The target is a helix-turn-helix protein from Pedobacter.

Target sequence: MQKKNNQIGKTVSANIRKVREKKNFTQDYLAAKLAISQNAYSKIELGYSKITINRLIEIAIILEVEVRTLLNQGGSK

Starting antibody Fv, numbered sequentially along each chain: VH: EVQLVQSGAEVKKPGESLKISCKGSGYTFTKGFIGWVRQMPGKGLEWMGVINPLFSRTRYSPSFQGQVTISADKSISTAYLQWSSLKASDTAMYYCARQEVLNKGGEVDNLMDVWGKGTTVTVSS VL: QSVLTQPPSASGTPGQRVTISCSGSSSNIGKYLIYWYQQLPGTAPKLFIYRNNKRYSGVPDRFSGSKSGTSASLAISGLRSEDEADYYCAAFDSSESITVFGTGTKVTVL

Here is the predicted structure of the unmutated complex.
Amino acid sequence: MQKKNNQIGKTVSANIRKVREKKNFTQDYLAAKLAISQNAYSKIELGYSKITINRLIEIAIILEVEVRTLLNQGGSK
Amino acid sequence: EVQLVQSGAEVKKPGESLKISCKGSGYTFTKGFIGWVRQMPGKGLEWMGVINPLFSRTRYSPSFQGQVTISADKSISTAYLQWSSLKASDTAMYYCARQEVLNKGGEVDNLMDVWGKGTTVTVSS
Amino acid sequence: QSVLTQPPSASGTPGQRVTISCSGSSSNIGKYLIYWYQQLPGTAPKLFIYRNNKRYSGVPDRFSGSKSGTSASLAISGLRSEDEADYYCAAFDSSESITVFGTGTKVTVL
């Protein structure tokens, strides 16, 4: 059975993971800064959780990037 | 130079509300977390929870979830611990501490380096 | 509920070496850095050891920490009367994504 994917949400989740890894931040660090469990954070990066606008802004702040970097397809900025 | 100044001792009756404070100085308040620690008379340290004042996000120990509220007002560099209805079992010393969350070469460093002197809360009839 | 287990007490005479164990699990000590806090009677805790084995500023070099597997140890060499205090280990725990303290050890100088 093929579920209809949220392509925008999957793109954002993948960009978050890519930027975090590029900056050498761990998932534990992001989770701690957001005051959520590491499991809850992992679900954000896997695309299993919806990302609110506030959470996206908070993640961008922690990662030290602009929000648009997390929105861009193929995010190299 | 870095200090956490806690509000004074409290003597309360069961059922009353209470809000105690922890004011930070000598550092950028939103760069560190504030953790709260309970110590019941003659007992050990119990981590209650933490707030990231930058985002006003809190995390509670399961034992304290729903029992207290942790909050902060970053405009005055102050964190709070509050009860809506005190119980006699809330009689304890309450410490605040700056909890640093750092990424050190792929390891999360999570330490309480600066502590307040504590606020004694006595709840008795 | 995840807790770090310490012996309730430890004692020694001046000049002796005292060690305090801290026993945890793979979700805390086995995965994360450990910290040690000293609490003198009637005072707030103070950070003594961080990152398993580093002494915080002002801590005498007779204090040392170590970690192996899911256990950690605080050692006090050359025990002195001013070392009489309660000692707590602490670590992050992934099962609830919280900080946990050890049960505490009262060190008595005989």

The structures and binding effects below are computed predictions, plausible guesses that have not been measured.

## Step 1: Leu102Lys/Thr99Ser

Heavy-chain Leu102, in CDR-H3, only grazed target Tyr29, and light-chain Thr99 had no steady contact. With Leu102Lys/Thr99Ser, predicted affinity increased, and this became the working design.

Neither new residue added contacts. Instead, heavy-chain Asn103 let go of target Asn24, Phe25 and Tyr29, while neighboring Lys104 packed against Phe25 and hydrogen-bonded to Thr26. The benefit may have come from this loop rearrangement, though neither mutation was tested alone.

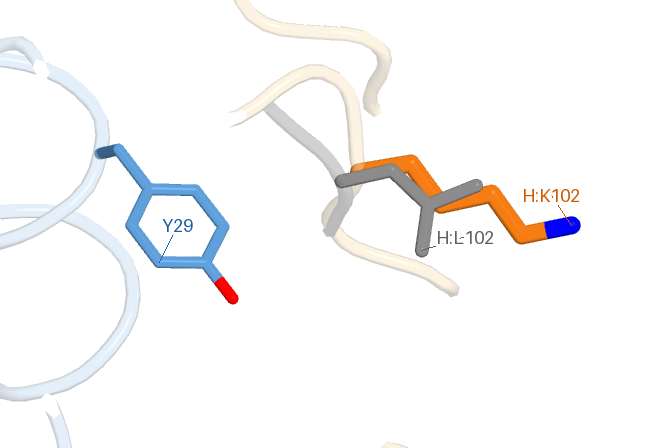
Heavy-chain Leu102Lys beside target Tyr29, with the old side chain gray, the new one orange and target residues blue. Only one of the repeated predictions is pictured each time, with dashes for its possible hydrogen bonds; the text goes by what most predictions agree on, which may be fewer bonds.

## Step 2: Lys102Met/Gly105Tyr

Heavy-chain Lys102 brushed target Tyr29, and Gly105 made a backbone hydrogen bond with target Asn24. Lys102Met/Gly105Tyr lowered predicted affinity sharply.

The antibody could no longer be placed reliably. Glycine allows backbone shapes that tyrosine resists, so the loop may have been distorted, but methionine could also be responsible.

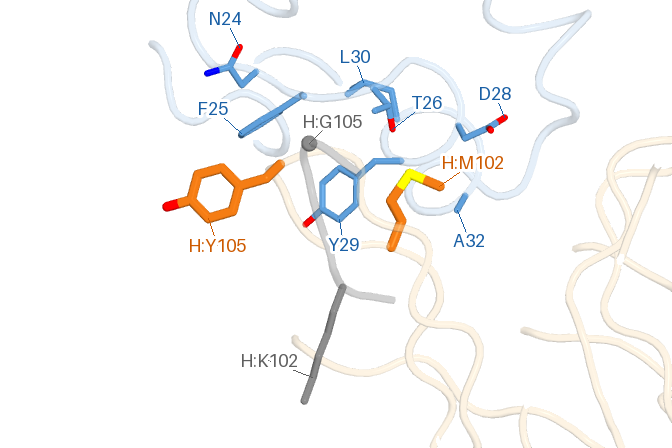
Heavy-chain Lys102Met/Gly105Tyr, overlaid on the earlier pose, near target Asn24, Phe25, Thr26 and Tyr29.

## Step 3: Arg59Asp

Heavy-chain Arg59, in CDR-H2, lay against target Ala35. Predicted affinity was far lower with Arg59Asp.

No dependable binding arrangement emerged. Aspartate reverses the charge and lacks arginine's reach, and either could have cost the hold on this target loop.

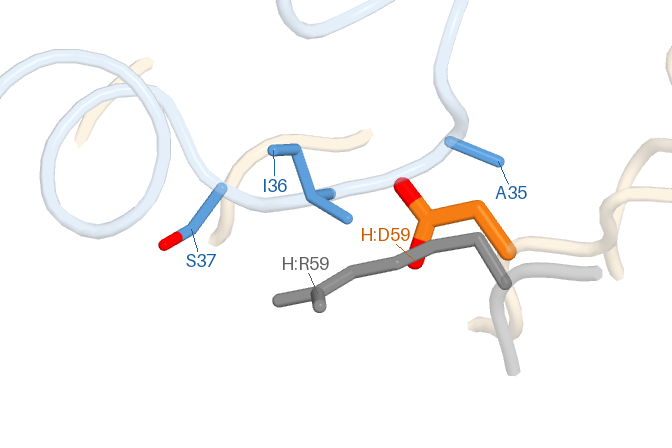
Heavy-chain Arg59Asp beside target Ala35, Ile36 and Ser37.

## Step 4: Tyr32Trp

Light-chain Tyr32, in CDR-L1, both packed against and hydrogen-bonded to target Asp28. Tyr32Trp decreased predicted affinity.

Tryptophan kept the packing but lost the bond, suggesting that tyrosine's hydroxyl was well placed for the aspartate. Heavy-chain Asn103 also took over again from Lys104.

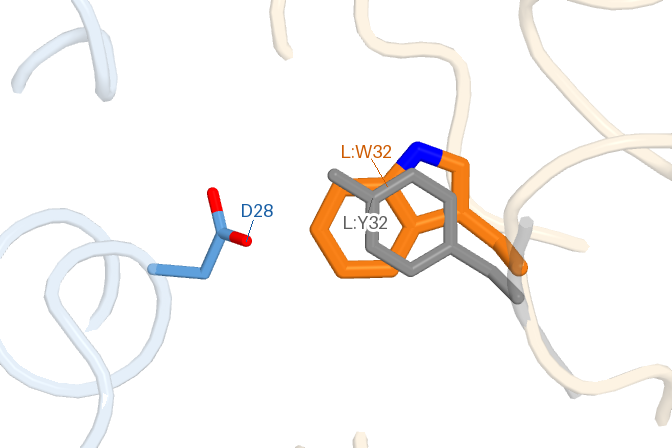
Light-chain Tyr32Trp beside target Asp28.

## Step 5: Thr58Ile/Arg59Asn

Heavy-chain Thr58 skimmed target Ala35, while Arg59 packed against it. Under Thr58Ile/Arg59Asn, predicted affinity fell.

Both new residues hardly reached Ala35, and heavy-chain Lys104 lost a hydrogen bond to target Thr26. Shortening residue 59 is a plausible cause, consistent with the aspartate result.

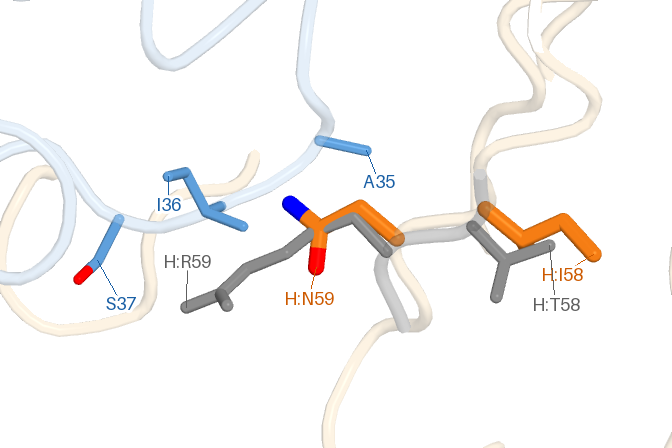
Heavy-chain Thr58Ile/Arg59Asn near target Ala35, Ile36 and Ser37.

## Step 6: Arg57Tyr/Lys104Tyr

Heavy-chain Arg57 packed against target Leu34 and formed a salt bridge with Glu58, despite the target's positive Arg55 nearby. Heavy-chain Lys104 engaged target Phe25, Thr26 and Tyr29 and paired with Glu64. Predicted affinity was lower for Arg57Tyr/Lys104Tyr.

Tyr57 kept the packing and hydrogen-bonded to Glu58, but Tyr104 made no lasting contact. Losing two salt bridges probably outweighed any relief from repulsion.

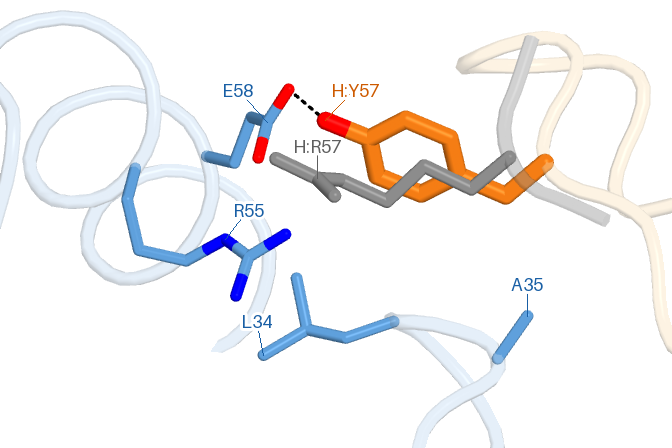
Heavy-chain Arg57Tyr among target Leu34, Arg55 and Glu58.

## Step 7: Thr58Glu/Gly106Asp

Heavy-chain Thr58 and Gly106 made only glancing contact with target Ala35 and Thr26, respectively. Thr58Glu/Gly106Asp brought a decrease in predicted affinity.

Both acids stayed peripheral, while heavy-chain Lys104 lost its hydrogen bonds to Thr26. Replacing the glycine may have disturbed CDR-H3, although the added negative charge could also matter.

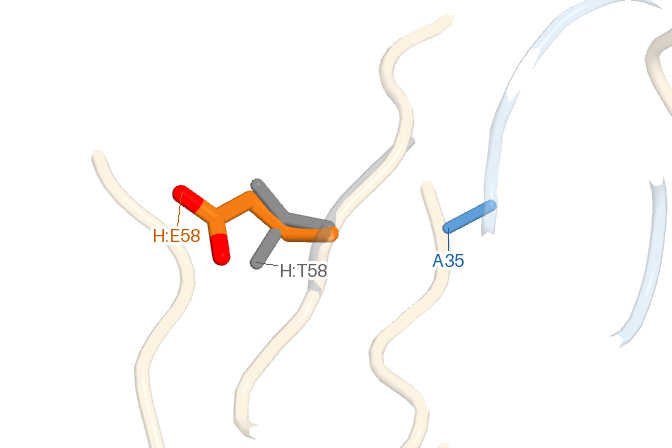
Heavy-chain Thr58Glu beside target Ala35.

## Step 8: Val108Phe

Heavy-chain Val108, in CDR-H3, packed against target Asp28. Predicted affinity rose with Val108Phe, which joined the working design.

The ring spanned Asp28, Tyr29 and Ala32, probably covering more of this helix face than valine could. Heavy-chain Arg59 also reached target Ile36, and Asn103 regained target Asn24 and Phe25 as Lys104 withdrew.

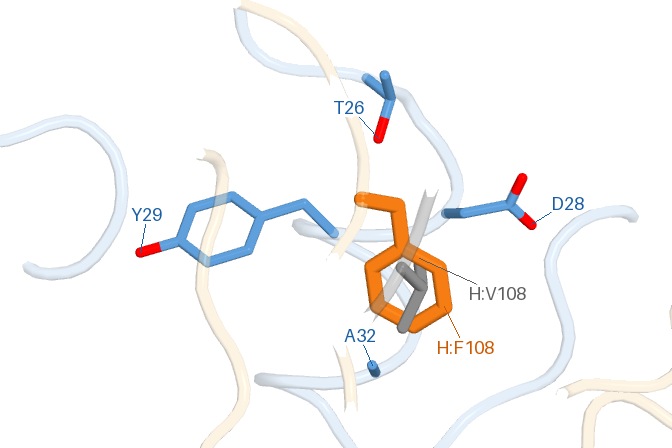
Heavy-chain Val108Phe beside target Asp28, Tyr29 and Ala32.

## Step 9: Arg59Lys/Phe92Leu

Heavy-chain Arg59 now stretched across target Ala35, Ile36 and Ser37, while light-chain Phe92 grazed target Asp28. Combining Arg59Lys/Phe92Leu reduced predicted affinity.

Lysine held only Ala35, and leucine had no consistent contact. Since the positive charge remained, arginine's broad, flat end may be what suits this loop, though the leucine's share is unknown.

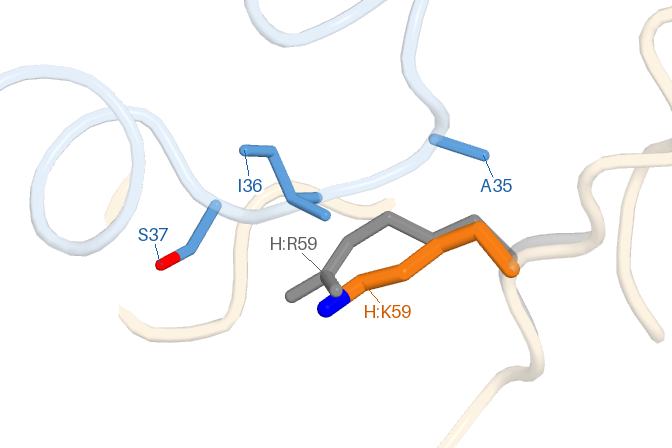
Heavy-chain Arg59Lys beside target Ala35, Ile36 and Ser37.

## Step 10: Phe108Trp/Phe92Trp

Heavy-chain Phe108 covered target Asp28, Tyr29 and Ala32, with light-chain Phe92 at the edge of Asp28. Predicted affinity dropped steeply with Phe108Trp/Phe92Trp.

Both tryptophans kept those contacts, and heavy-chain Asn103 lost one hydrogen bond to target Thr26. That hardly explains so large a drop; two bulky rings may have crowded the site.

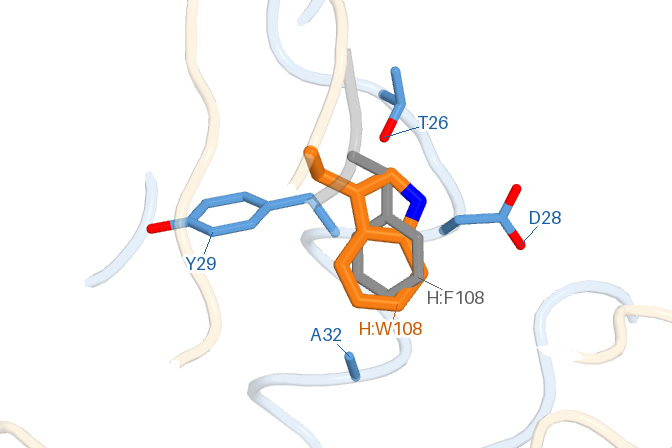
Heavy-chain Phe108Trp beside target Asp28, Tyr29 and Ala32.

## Step 11: Phe55Lys

Heavy-chain Phe55, in CDR-H2, rested on target Glu58, Ile61 and Ile62. Phe55Lys left predicted affinity much lower.

Lysine touched only Glu58, without forming a salt bridge, and heavy-chain Arg57 slipped off target Leu34. The two isoleucines form a hydrophobic patch that a charged side chain would be expected to cover poorly.

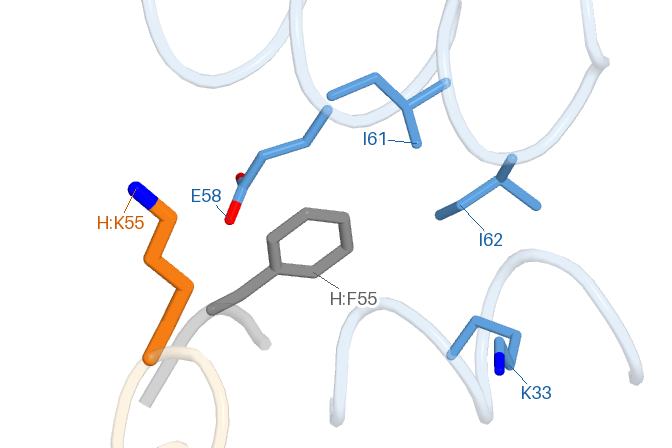
Heavy-chain Phe55Lys near target Glu58, Ile61 and Ile62.

## Step 12: Phe55Ser/Arg57Thr

Heavy-chain Phe55 covered the isoleucine patch, and Arg57 engaged target Leu34 and Glu58. A large decrease in predicted affinity followed Phe55Ser/Arg57Thr.

Serine hydrogen-bonded to Glu58, and threonine to the Leu34 backbone. These bonds apparently could not replace the hydrophobic packing and the salt bridge.

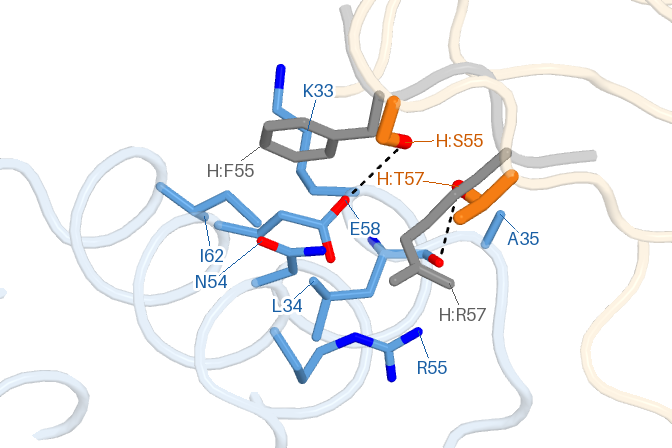
Heavy-chain Phe55Ser/Arg57Thr near target Leu34, Arg55, Glu58 and Ile62.

## Step 13: Phe55Tyr

Phe55Tyr added just a hydroxyl to the heavy-chain ring that lay on target Glu58, Ile61 and Ile62. Predicted affinity was far lower.

Tyrosine lost both isoleucines, and heavy-chain Arg57 again lost target Leu34. An aromatic ring alone was therefore not enough: the site seems to have no room or no partner for a polar tip.

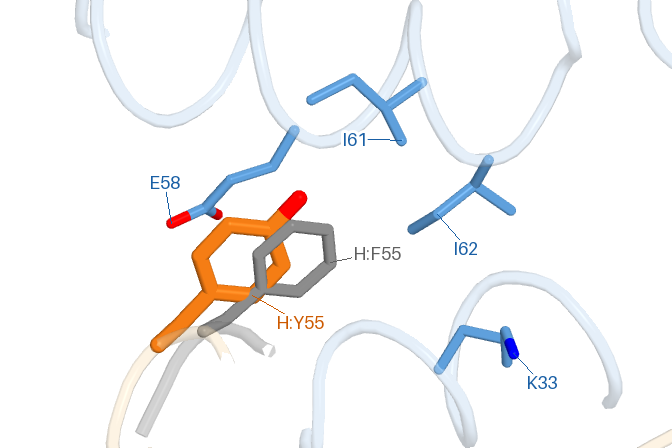
Heavy-chain Phe55Tyr near target Glu58, Ile61 and Ile62.

## Step 14: Asn52Ser/Tyr32Arg

Heavy-chain Asn52 hydrogen-bonded to the backbone of target Lys33, and light-chain Tyr32 to target Asp28. For Asn52Ser/Tyr32Arg, predicted affinity decreased.

Arginine formed a salt bridge with Asp28, and light-chain Ser94 added a hydrogen bond there. The shorter Ser52, however, lost the bond to Lys33, and heavy-chain Arg57 and Asn103 each lost a contact. These losses may have outweighed the new ion pair.

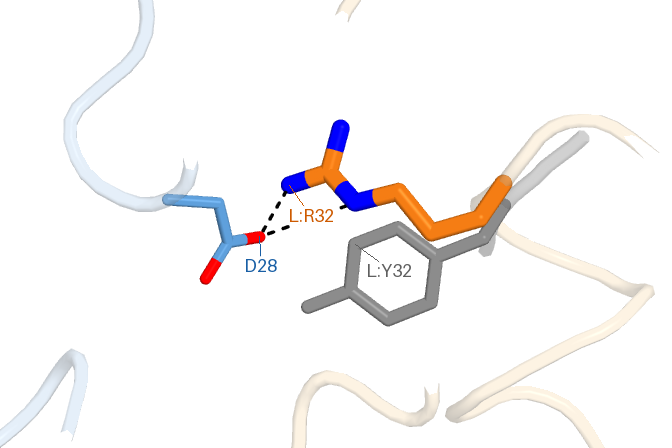
Light-chain Tyr32Arg beside target Asp28.

## Step 15: Phe33Leu/Phe92His

Heavy-chain Phe33, in CDR-H1, packed against target Ala32 and Lys33, while light-chain Phe92 brushed target Asp28. Predicted affinity was higher with Phe33Leu/Phe92His, and both were carried forward.

Leucine scarcely touched Ala32 and Lys33, histidine remained peripheral, and heavy-chain Val101 gained contact with Ala32. The smaller leucine may have let CDR-H3 settle closer, but the contacts neither explain the gain clearly nor single out either mutation.

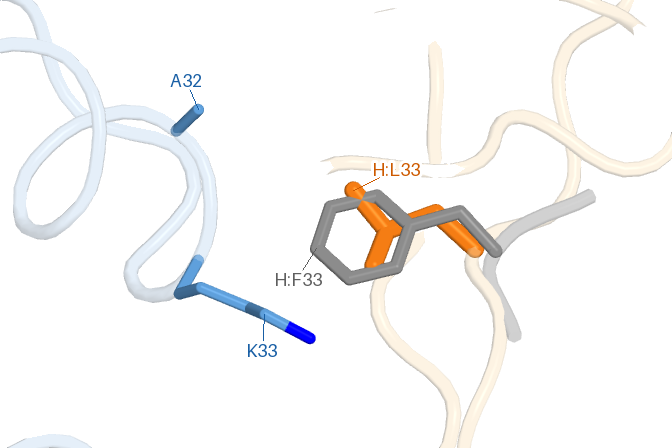
Heavy-chain Phe33Leu beside target Ala32 and Lys33.

## Step 16: Val101Gln/Phe108Lys

Heavy-chain Val101 packed against target Tyr29, Ala32 and Lys33, and Phe108 against Asp28, Tyr29 and Ala32. Val101Gln/Phe108Lys decreased predicted affinity greatly.

Glutamine lost Lys33, lysine retained only Asp28, and heavy-chain Asn103 lost its bonds to the target backbone. Polar side chains probably suit the largely nonpolar surface of Tyr29 and Ala32 poorly.

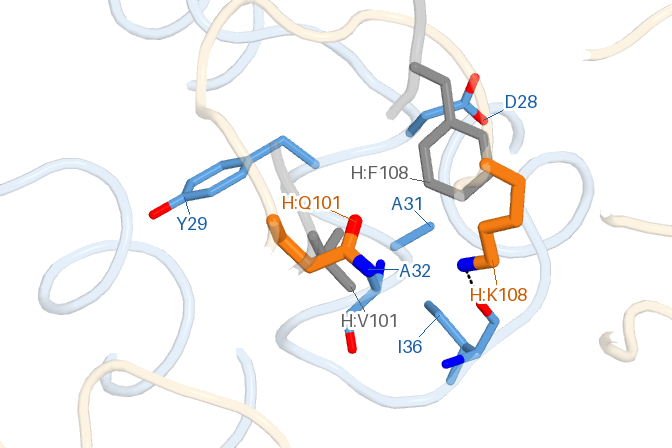
Heavy-chain Val101Gln/Phe108Lys near target Asp28, Tyr29 and Ala32, with the earlier binder overlaid on the new pose.

## Step 17: Val101Tyr/Phe108Ile

Heavy-chain Val101 and Phe108 shared the target helix face from Asp28 to Lys33. Val101Tyr/Phe108Ile exchanged the places of the ring and the branched side chain, and predicted affinity was lower.

Tyrosine touched only Ala32, while isoleucine kept Asp28 and Tyr29 but missed Ala32. Shape thus seems to matter here alongside hydrophobicity.

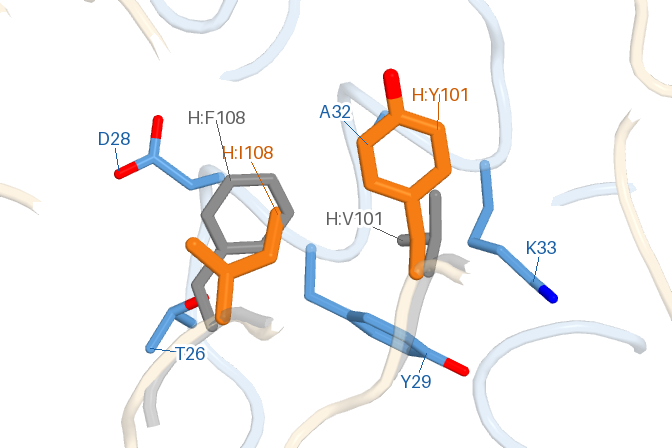
Heavy-chain Val101Tyr/Phe108Ile near target Asp28, Tyr29, Ala32 and Lys33.

## What the predictions favor

The best design came from step 15, carrying heavy-chain Phe33Leu/Leu102Lys/Val108Phe and light-chain Phe92His/Thr99Ser. Its predicted affinity was far higher than the starting design's, and its interface was modelled confidently.

Final sequence: VH: EVQLVQSGAEVKKPGESLKISCKGSGYTFTKGLIGWVRQMPGKGLEWMGVINPLFSRTRYSPSFQGQVTISADKSISTAYLQWSSLKASDTAMYYCARQEVKNKGGEFDNLMDVWGKGTTVTVSS VL: QSVLTQPPSASGTPGQRVTISCSGSSSNIGKYLIYWYQQLPGTAPKLFIYRNNKRYSGVPDRFSGSKSGTSASLAISGLRSEDEADYYCAAHDSSESISVFGTGTKVTVL

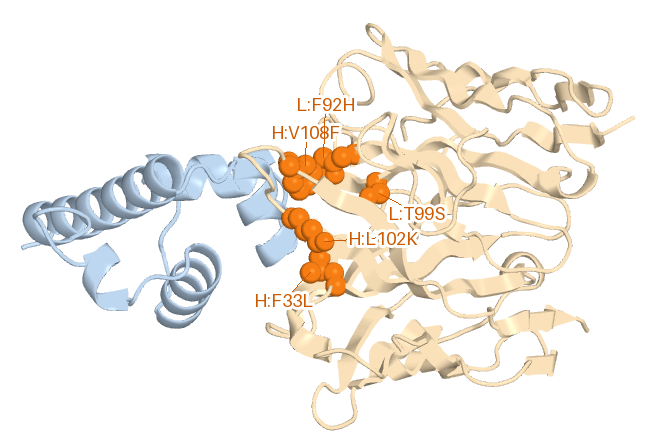
The final complex, with the target pale blue, the binder pale orange and side chains that differ from the start as orange spheres.

The predictions favor nonpolar cover on two target helices: phenylalanine at heavy-chain 55 over Ile61 and Ile62, and compact Val101 with Phe108 over Tyr29 and Ala32. They also favor long arginines in the heavy chain, with Arg57 pairing with target Glu58 and Arg59 lying along Ala35 to Ser37.

Hydrogen bonds complete the modelled interface. Heavy-chain Asn52 meets the target Lys33 backbone, and Asn103 meets Asn24 and Thr26. Light-chain Tyr32 meets target Asp28, and Ser97, never varied, meets the Gln38 backbone.

The predictions argue most directly against a polar group at heavy-chain 55, aspartate at heavy-chain 59 and tryptophan at light-chain 32. Less certainly, because the mutations came in pairs, they disfavor replacing the CDR-H3 glycines, putting polar or oversized residues at heavy-chain 101 and 108, and trading snug packing for new polar contacts.